# Nanobody design against a tail assembly chaperone

Target, a tail assembly chaperone: MSDNNAQNQNDALITDFKARLAERAKSRYPTGTLIRFNRKDDKGVKRKYAALFAAKRWWTTSVVRGIALMSDQQFFDMLASDEVTKVEVATDFQRIK

Starting nanobody, numbered sequentially: QVKLEESGGGLVQAGGSLRLSCAASGRTISIYDMGWFRQTPGKERELVAAILAILGGTHYADSVKGRFTISRDNAKSTVYLQMNSLKPEDTAVYYCAARLRYSPTAYWGPGTQVTVSS

Folding the sequences together gives this model.
Amino acid sequence: MSDNNAQNQNDALITDFKARLAERAKSRYPTGTLIRFNRKDDKGVKRKYAALFAAKRWWTTSVVRGIALMSDQQFFDMLASDEVTKVEVATDFQRIK
Amino acid sequence: QVKLEESGGGLVQAGGSLRLSCAASGRTISIYDMGWFRQTPGKERELVAAILAILGGTHYADSVKGRFTISRDNAKSTVYLQMNSLKPEDTAVYYCAARLRYSPTAYWGPGTQVTVSS
């Protein structure tokens, strides 16, 4: 096996490990997972958003915009952008009824 | 861009403990899948432990289950690997990696050497 083939096999194995993480991640977002974040618009105004995971989509909204449906990929691409900050996940609910 | 730097490696006797740190600069690490990999000379790099974005689900290689613990401190943008009950076969260069869930690429640190002597 040449040096290029050995290095390519290592890269493929690492990529396979990353893909296994992504495959297992399919089941880690139960319906009802709730995320909040801030997002700046093109004028620099920060708004608060919430996103709910349901039906394999992120249902994303704010106080001034309607609901946007996003795939998991679209959602993570948005979270990685410079305009998104203060990403929080809800981990606890207190029953009041 | 995310820049990663590992620390905490060194020489330790078998049965001992070591804590590795992976400091990240740039974006908030809570949206990245983060992992520790290790490599010995002549062998392929292997995944040791991972912590998933957002909810923080964890995964461990069979060879380290029960001995190693991955954790994340979002405020410090740091991922840790607590390594207990170390064995000589844990000797390796340990690398921190970060990958946005659907990205075809990952960010890697330069690595830190862990040496476990008998």
């Amino acid at each position: 096996m040449s040096d290029n083939n050995a290095q390519n096999q290592n890269d493929a194995l690492i990529t396979d490990f990353k893909a296994r993480l992504a495959e297992r991640a399919k089941s880690r977002y139960p319906t009802g997972t709730l995320i909040r974040f801030n997002r700046k618009d093109d004028k620099g105004v920060k708004r608060k958003y919430a996103a709910l995971f349901a039906a394999k989509r992120w249902w994303t909204t704010s106080v001034v915009r309607g609901i946007a449906l996003m795939s998991d990929q679209q959602f993570f691409d948005m979270l990685a952008s410079d305009e998104v900050t203060k990403v929080e996940v809800a981990t606890d609910f207190q029953r009041i009824k | 861009q995310v820049k990663l730097e590992e620390s905490g490696g060194g020489l330790v006797q078998a049965g001992g403990s070591l804590r590795l740190s992976c400091a990240a600069s740039g974006r908030t690490i809570s949206i990245y899948d983060m992992g520790w990999f290790r490599q010995t000379p002549g062998k392929e790099r292997e995944l040791v432990a991972a912590i998933l974005a957002i909810l923080g689900g964890t995964h461990y290689a069979d060879s380290v289950k029960g001995r190693f613990t991955i954790s994340r401190d979002n405020a410090k943008s740091t991922v840790y690997l607590q390594m207990n009950s170390l064995k000589p076969e844990d000797t390796a260069v340990y690398y921190c990696a970060a990958r946005l869930r659907y990205s075809p690429t990952a960010y890697w640190g330069p690595g830190t050497q862990v040496t476990v002597s008998s």

All structures and binding outcomes here are computed predictions, not experimental measurements.

## 1. Ser30 to Phe, Leu52 to Asp

These substitutions fall in CDR1 and CDR2 of the starting nanobody, which has no reliable docked position. Predicted affinity drops below that of the start. The variant also fails to dock convincingly, so contacts cannot explain the loss.

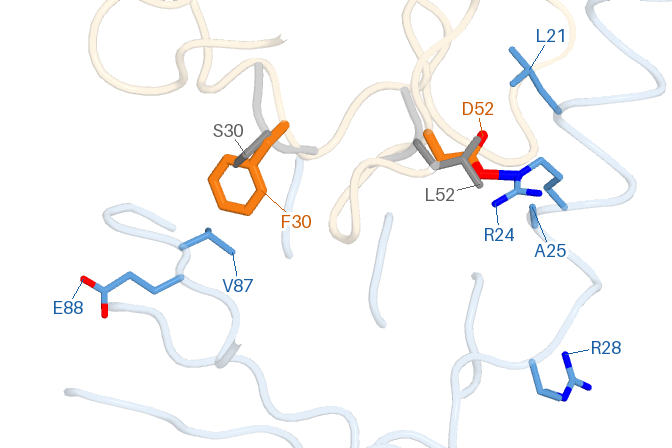
Ser30 to Phe and Leu52 to Asp near target Leu21, Arg24, Arg28 and Val87, with old side chains gray, new ones orange and target residues blue. Dashes in these pictures mark polar contacts in a single prediction; some don't hold up in repeat predictions, and the text doesn't count them.

## 2. Arg99 to Met

Arg99, in CDR3 of the starting design, has no dependable contacts. The Met variant is predicted to bind more strongly and is kept. Met99 lies against target Ile14, Phe17 and Lys18, a largely nonpolar patch of helix that likely prefers an uncharged side chain.

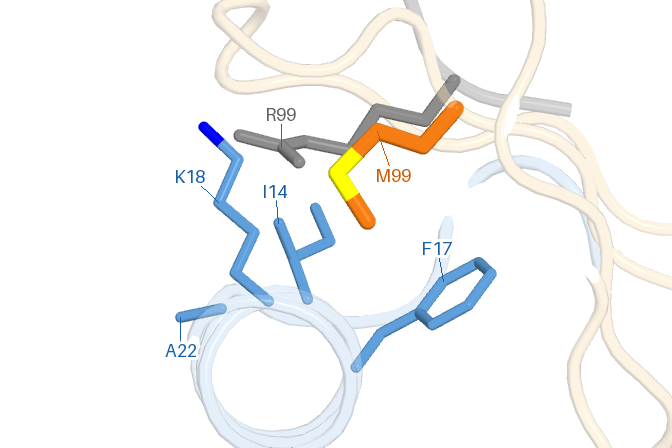
Arg99 to Met, with target Ile14, Phe17 and Lys18.

## 3. Thr28 to Trp, Ala50 to Tyr, Leu100 to Tyr

Thr28 in CDR1 has no consistent contact, Ala50 in CDR2 grazes target Leu21, and Leu100 in CDR3 touches target Ala80. The computed result is a gain in binding, and all three substitutions carry forward.

Trp28 covers target Leu79 and Val87. Tyr50 meets target Phe17, Arg20 and Leu21 and hydrogen-bonds to Arg24. Tyr100 rests on target Phe76 and hydrogen-bonds to its backbone and to Asp77. The larger rings plausibly bury more surface, though this variant cannot apportion the credit.

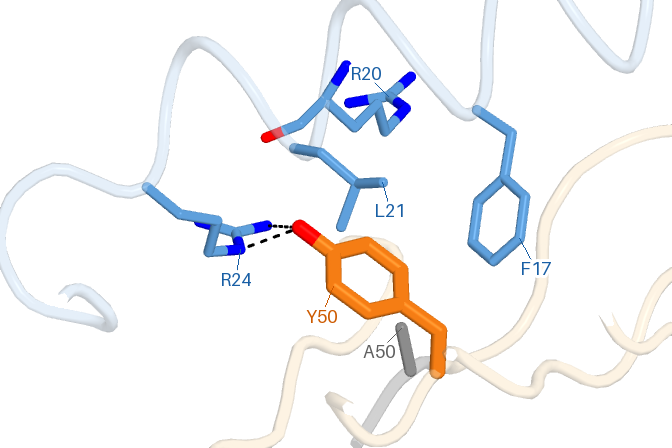
Ala50 to Tyr, with target Phe17, Arg20, Leu21 and Arg24.

## 4. Tyr102 to Arg

Tyr102 in CDR3 hydrogen-bonds to target Asp72 and touches Gln73 and Phe76. Arg here makes for a worse predicted binder, with no dependable placement on the target. A positive charge near Asp72 apparently cannot replace the ring's fit.

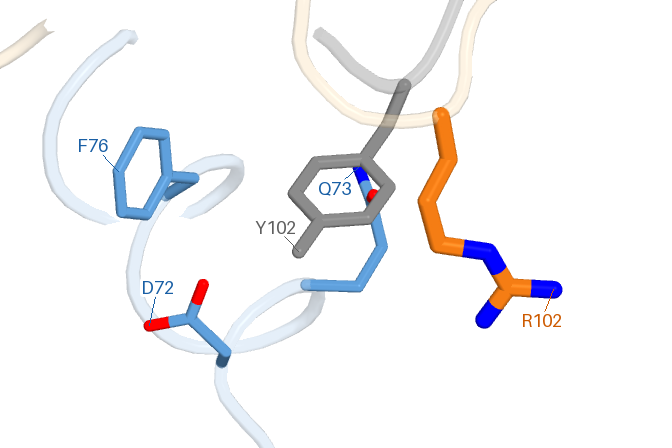
Tyr102 to Arg, with target Asp72, Gln73 and Phe76.

## 5. Ile31 to Trp

Ile31 in CDR1 sits against target Phe76 and Leu79. In the model, the Trp variant looks like a much worse binder than the best design so far. Its docking becomes uncertain, perhaps because the indole is too bulky for this spot.

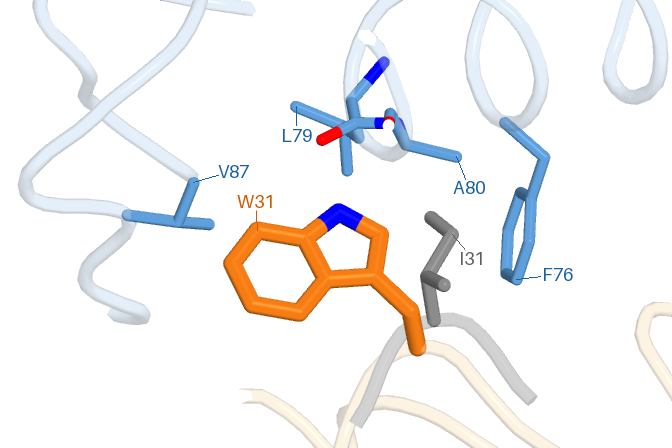
Ile31 to Trp, with target Phe76, Leu79 and Ala80.

## 6. Ile54 to Leu

Ile54 in CDR2 contacts target Phe76. With Leu, the complex is expected to be more stable, and the substitution is kept. Leu54 retains that contact and adds target Tyr29 and Leu79. Moving the branch farther from the backbone seems to fit this hydrophobic cluster better.

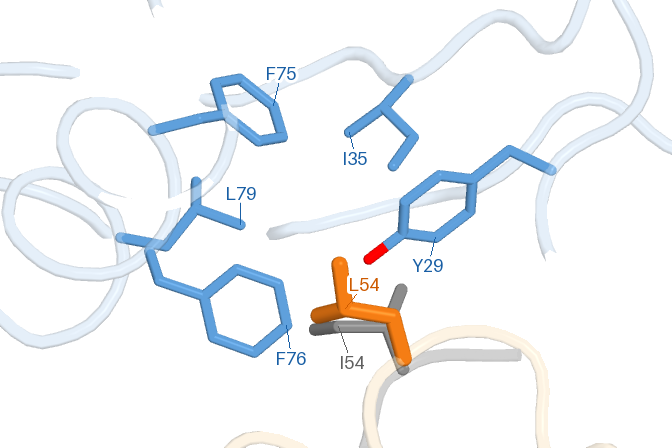
Ile54 to Leu, with target Tyr29, Phe76 and Leu79.

## 7. Leu54 to Lys, Tyr102 to Asn

Binder Leu54 touches target Tyr29, Phe76 and Leu79, while binder Tyr102 engages Asp72, Gln73 and Phe76. Predicted affinity stands far below that of the best design so far. No reliable complex emerges. Burying a charge and removing a ring could each be responsible.

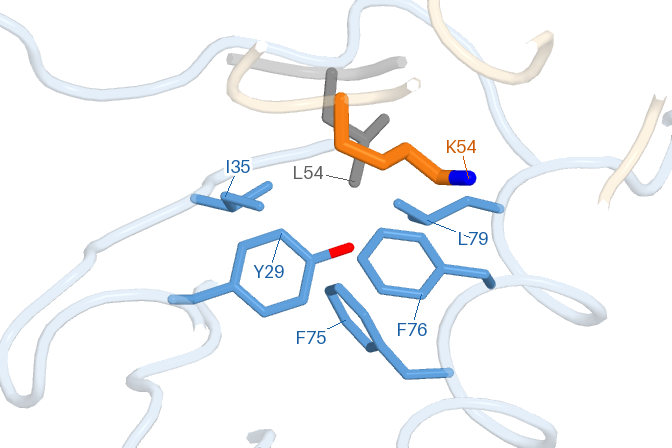
Leu54 to Lys, with target Tyr29, Phe76 and Leu79.

## 8. Leu54 to Trp, Tyr102 to Arg

The same two binder residues, both touching target Phe76, are replaced. This variant is predicted to bind far less strongly, and the model cannot place it with confidence. Arg102 alone gives a smaller loss on an earlier design, so crowding by Trp54 may add to the damage.

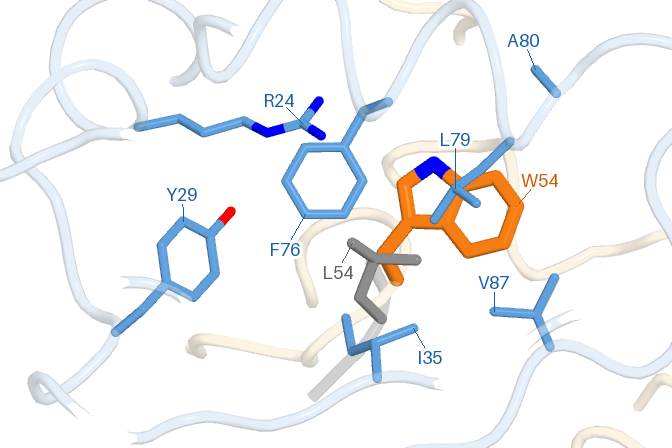
Leu54 to Trp, with target Tyr29, Phe76, Leu79 and Val87.

## 9. Pro104 to Ser

Pro104 in CDR3 only brushes target Ile14 and Lys18. Computed binding is about level with the best design so far, and Pro stays. Ser makes the same faint contacts, while binder Trp108 loses touch with target Ile14. Position 104 appears peripheral.

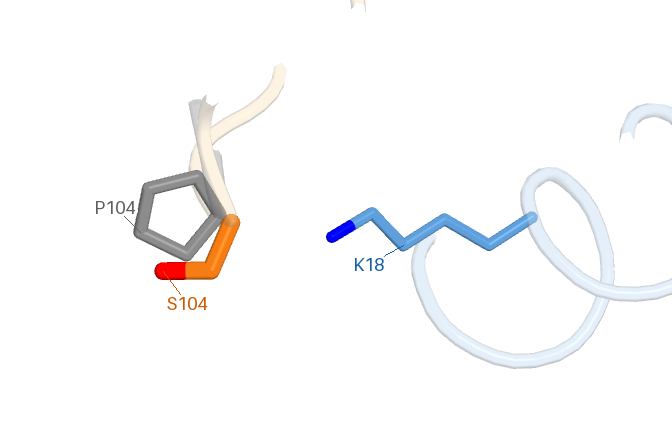
Pro104 to Ser, with target Lys18.

## 10. Gly35 to Pro, Ala97 to Tyr

Neither Gly35 in CDR1 nor Ala97 in CDR3 consistently reaches the target. Together the substitutions make for a better predicted binder, and both carry forward.

Pro35 meets target Phe17. Tyr97 lies along target Asn10, Leu13 and Ile14, hydrogen-bonding to Asn10, and the backbone of binder Tyr100 gains a hydrogen bond to target Lys18. Fuller coverage of this helix seems to outweigh lost contacts with target Arg20 and Arg24, though neither substitution is tested alone.

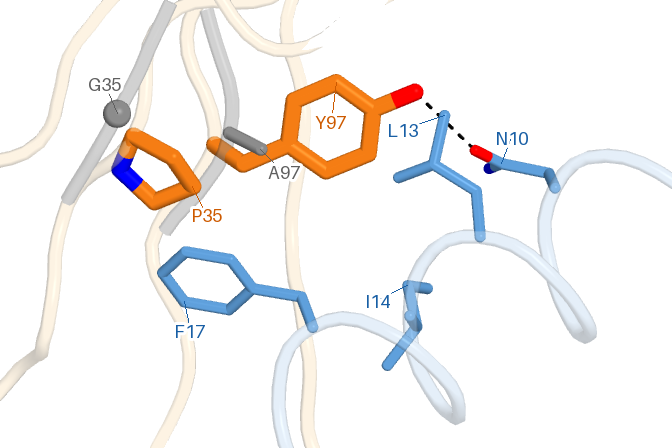
Ala97 to Tyr and Gly35 to Pro, with target Asn10, Leu13, Ile14 and Phe17.

## 11. Arg101 to Gly, Tyr102 to Ile, Pro104 to Ile

In CDR3, Arg101 forms a salt bridge with target Asp72, hydrogen-bonds to Tyr29 and touches Phe76 and the like-charged Arg28. Binder Tyr102 also bonds to Asp72, and Pro104 skims target Lys18. The variant looks like a much worse binder in the prediction.

Gly101 and Ile102 hardly reach the target, grazing only Gln73. Ile104 meets target Ile14, and binder Asp33 pairs with target Arg28, but these likely cannot offset losing the hold on Asp72 and Phe76.

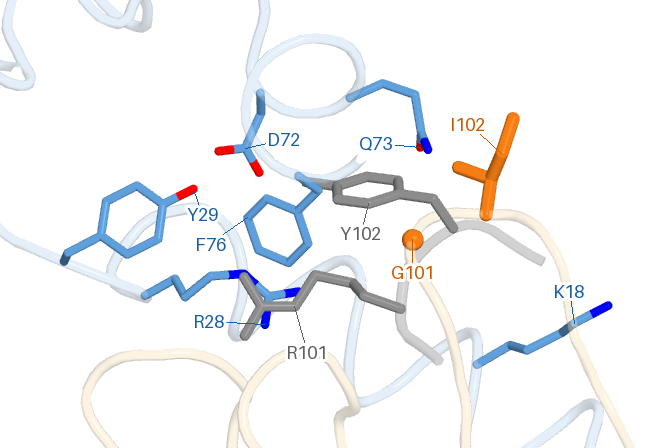
Arg101 to Gly and Tyr102 to Ile, with target Arg28, Tyr29, Asp72, Gln73 and Phe76.

## 12. Pro35 to Val, Tyr100 to Gln, Arg101 to Tyr

Binder Pro35 touches target Phe17, Tyr100 holds target Phe76 and Asp77, and Arg101 pairs with target Asp72. With these substitutions, the complex is expected to be less stable.

The nanobody shifts. Val35 still meets target Phe17, but Gln100 only brushes Phe76, and Tyr101 trades the Asp72 salt bridge for a hydrogen bond. Binder Tyr97 also loses its bond to target Asn10. The weakened CDR3 contacts are a plausible cause.

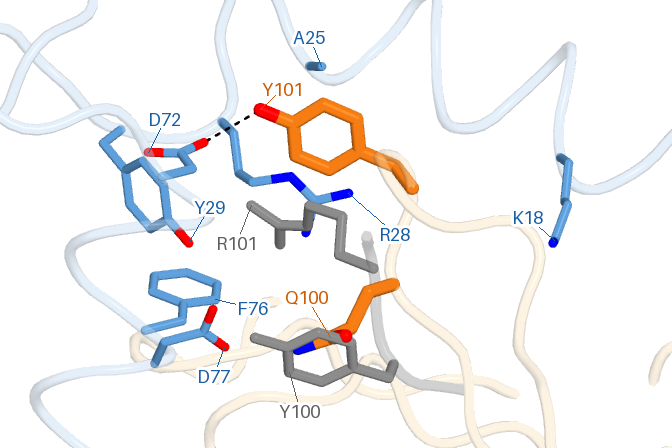
Arg101 to Tyr and Tyr100 to Gln, with target Arg28, Asp72, Phe76 and Asp77.

## 13. Ile31 to Asp, Leu52 to Val, Tyr100 to Arg

Binder Ile31 contacts target Phe76, Leu79 and Ala80, Leu52 contacts target Leu21, and Tyr100 engages target Lys18, Phe76 and Asp77. Predicted affinity falls far below that of the best design so far. No trustworthy binding mode remains. A carboxylate at the hydrophobic site of Ile31 is one suspect among the three.

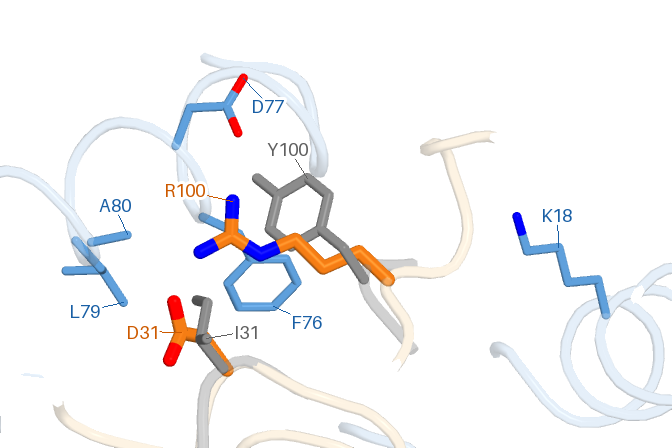
Tyr100 to Arg and Ile31 to Asp, with target Phe76, Asp77, Leu79 and Ala80.

## 14. Leu54 to Ile, Tyr97 to His, Tyr102 to Ser

Binder Leu54 sits among target Tyr29, Phe76 and Leu79, while Tyr97 and Tyr102 hydrogen-bond to target Asn10 and Asp72, respectively. The variant is expected to bind much less strongly.

Ile54 loses target Leu79, His97 keeps only Ile14, and Ser102 merely skims Lys18 and Leu21. Both tyrosine hydrogen bonds disappear, so the loss may be spread across several sites.

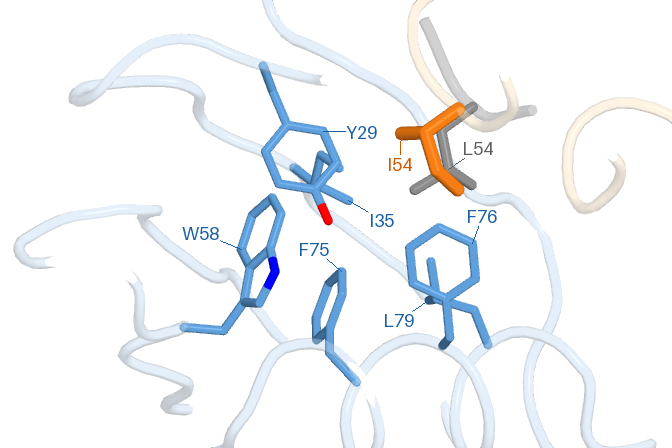
Leu54 to Ile, with target Tyr29, Phe76 and Leu79.

## 15. Tyr100 to Arg

Binder Tyr100 rests on target Phe76 and hydrogen-bonds to its backbone, to Asp77 and to Lys18. The computed result is a loss of binding. Arg100 keeps the backbone bond to target Lys18 and forms a salt bridge with Asp77, but leaves Phe76. The ring's packing and hydrogen bonds seem worth more than the charge pair.

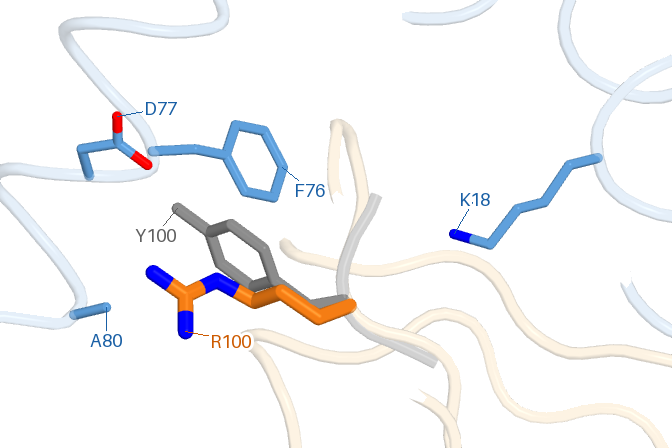
Tyr100 to Arg, with target Lys18, Phe76 and Asp77.

## 16. Tyr50 to Ala

Binder Tyr50 covers target Phe17 and Leu21. Restoring Ala makes for a worse predicted binder. Ala50 still touches Phe17 but cannot reach Leu21, suggesting that the ring contributes by filling space against this helix.

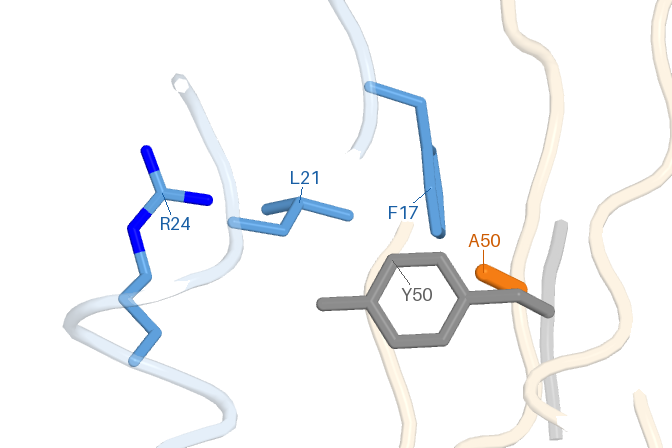
Tyr50 to Ala, with target Phe17, Leu21 and Arg24.

## 17. Ala53 to Val

Ala53 in CDR2 touches target Phe76. In the model, the Val variant looks like a much worse binder. Val53 keeps that contact, but binder Trp28 and Leu54 lose target Leu79, and binder Leu55 loses target Thr33. The extra bulk may push these neighbors out of place.

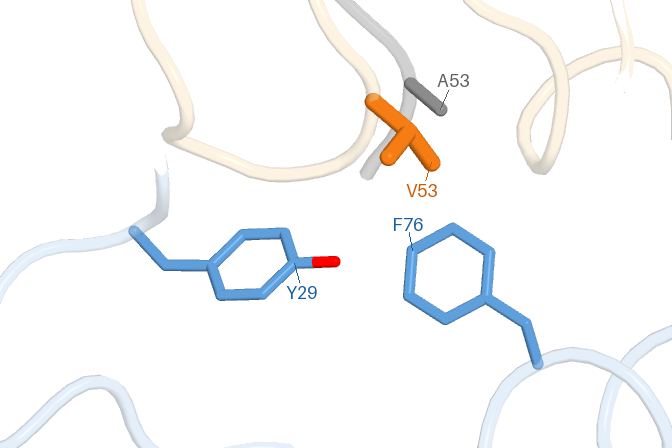
Ala53 to Val, with target Tyr29 and Phe76.

## The final design and what the target favors

The best design is variant 10, which carries Trp28, Pro35, Tyr50, Leu54, Tyr97, Met99 and Tyr100. It docks confidently and is predicted to bind far better than the start.

Final sequence: QVKLEESGGGLVQAGGSLRLSCAASGRWISIYDMPWFRQTPGKERELVAYILALLGGTHYADSVKGRFTISRDNAKSTVYLQMNSLKPEDTAVYYCYAMYRYSPTAYWGPGTQVTVSS

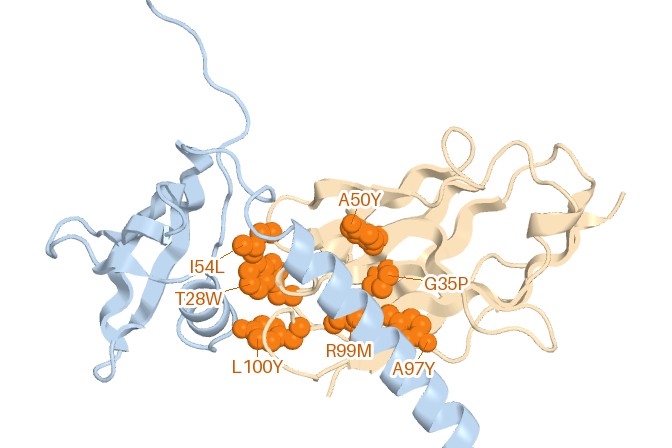
The final complex, with the target pale blue, the binder pale orange and side chains that differ from the start as orange spheres.

The predictions favor covering two hydrophobic target surfaces. The helix bearing Leu13, Ile14, Phe17 and Leu21 suits uncharged Met at binder position 99 and a ring at 50, with Pro35 and Tyr97 helping as a pair. The cluster around target Tyr29, Phe76 and Leu79 is selective about shape, favoring Ile at binder position 31, small Ala at 53 and Leu at 54, with Trp28 at its edge.

Beside that cluster, the predictions favor tyrosines at binder positions 100 and 102, which combine contact with target Phe76 and hydrogen bonds to Asp77 and Asp72. Binder Arg101 is worth retaining for its Asp72 salt bridge, although it is only ever replaced alongside other residues. Position 104 tolerates Ser.

The predictions argue against extra bulk at binder positions 31 and 53, and against trading either Tyr100 or Tyr102 for Arg to match a nearby acid. Charge at 31 or 54 and Trp at 54 also look unfavorable, on the weaker evidence of combined substitutions.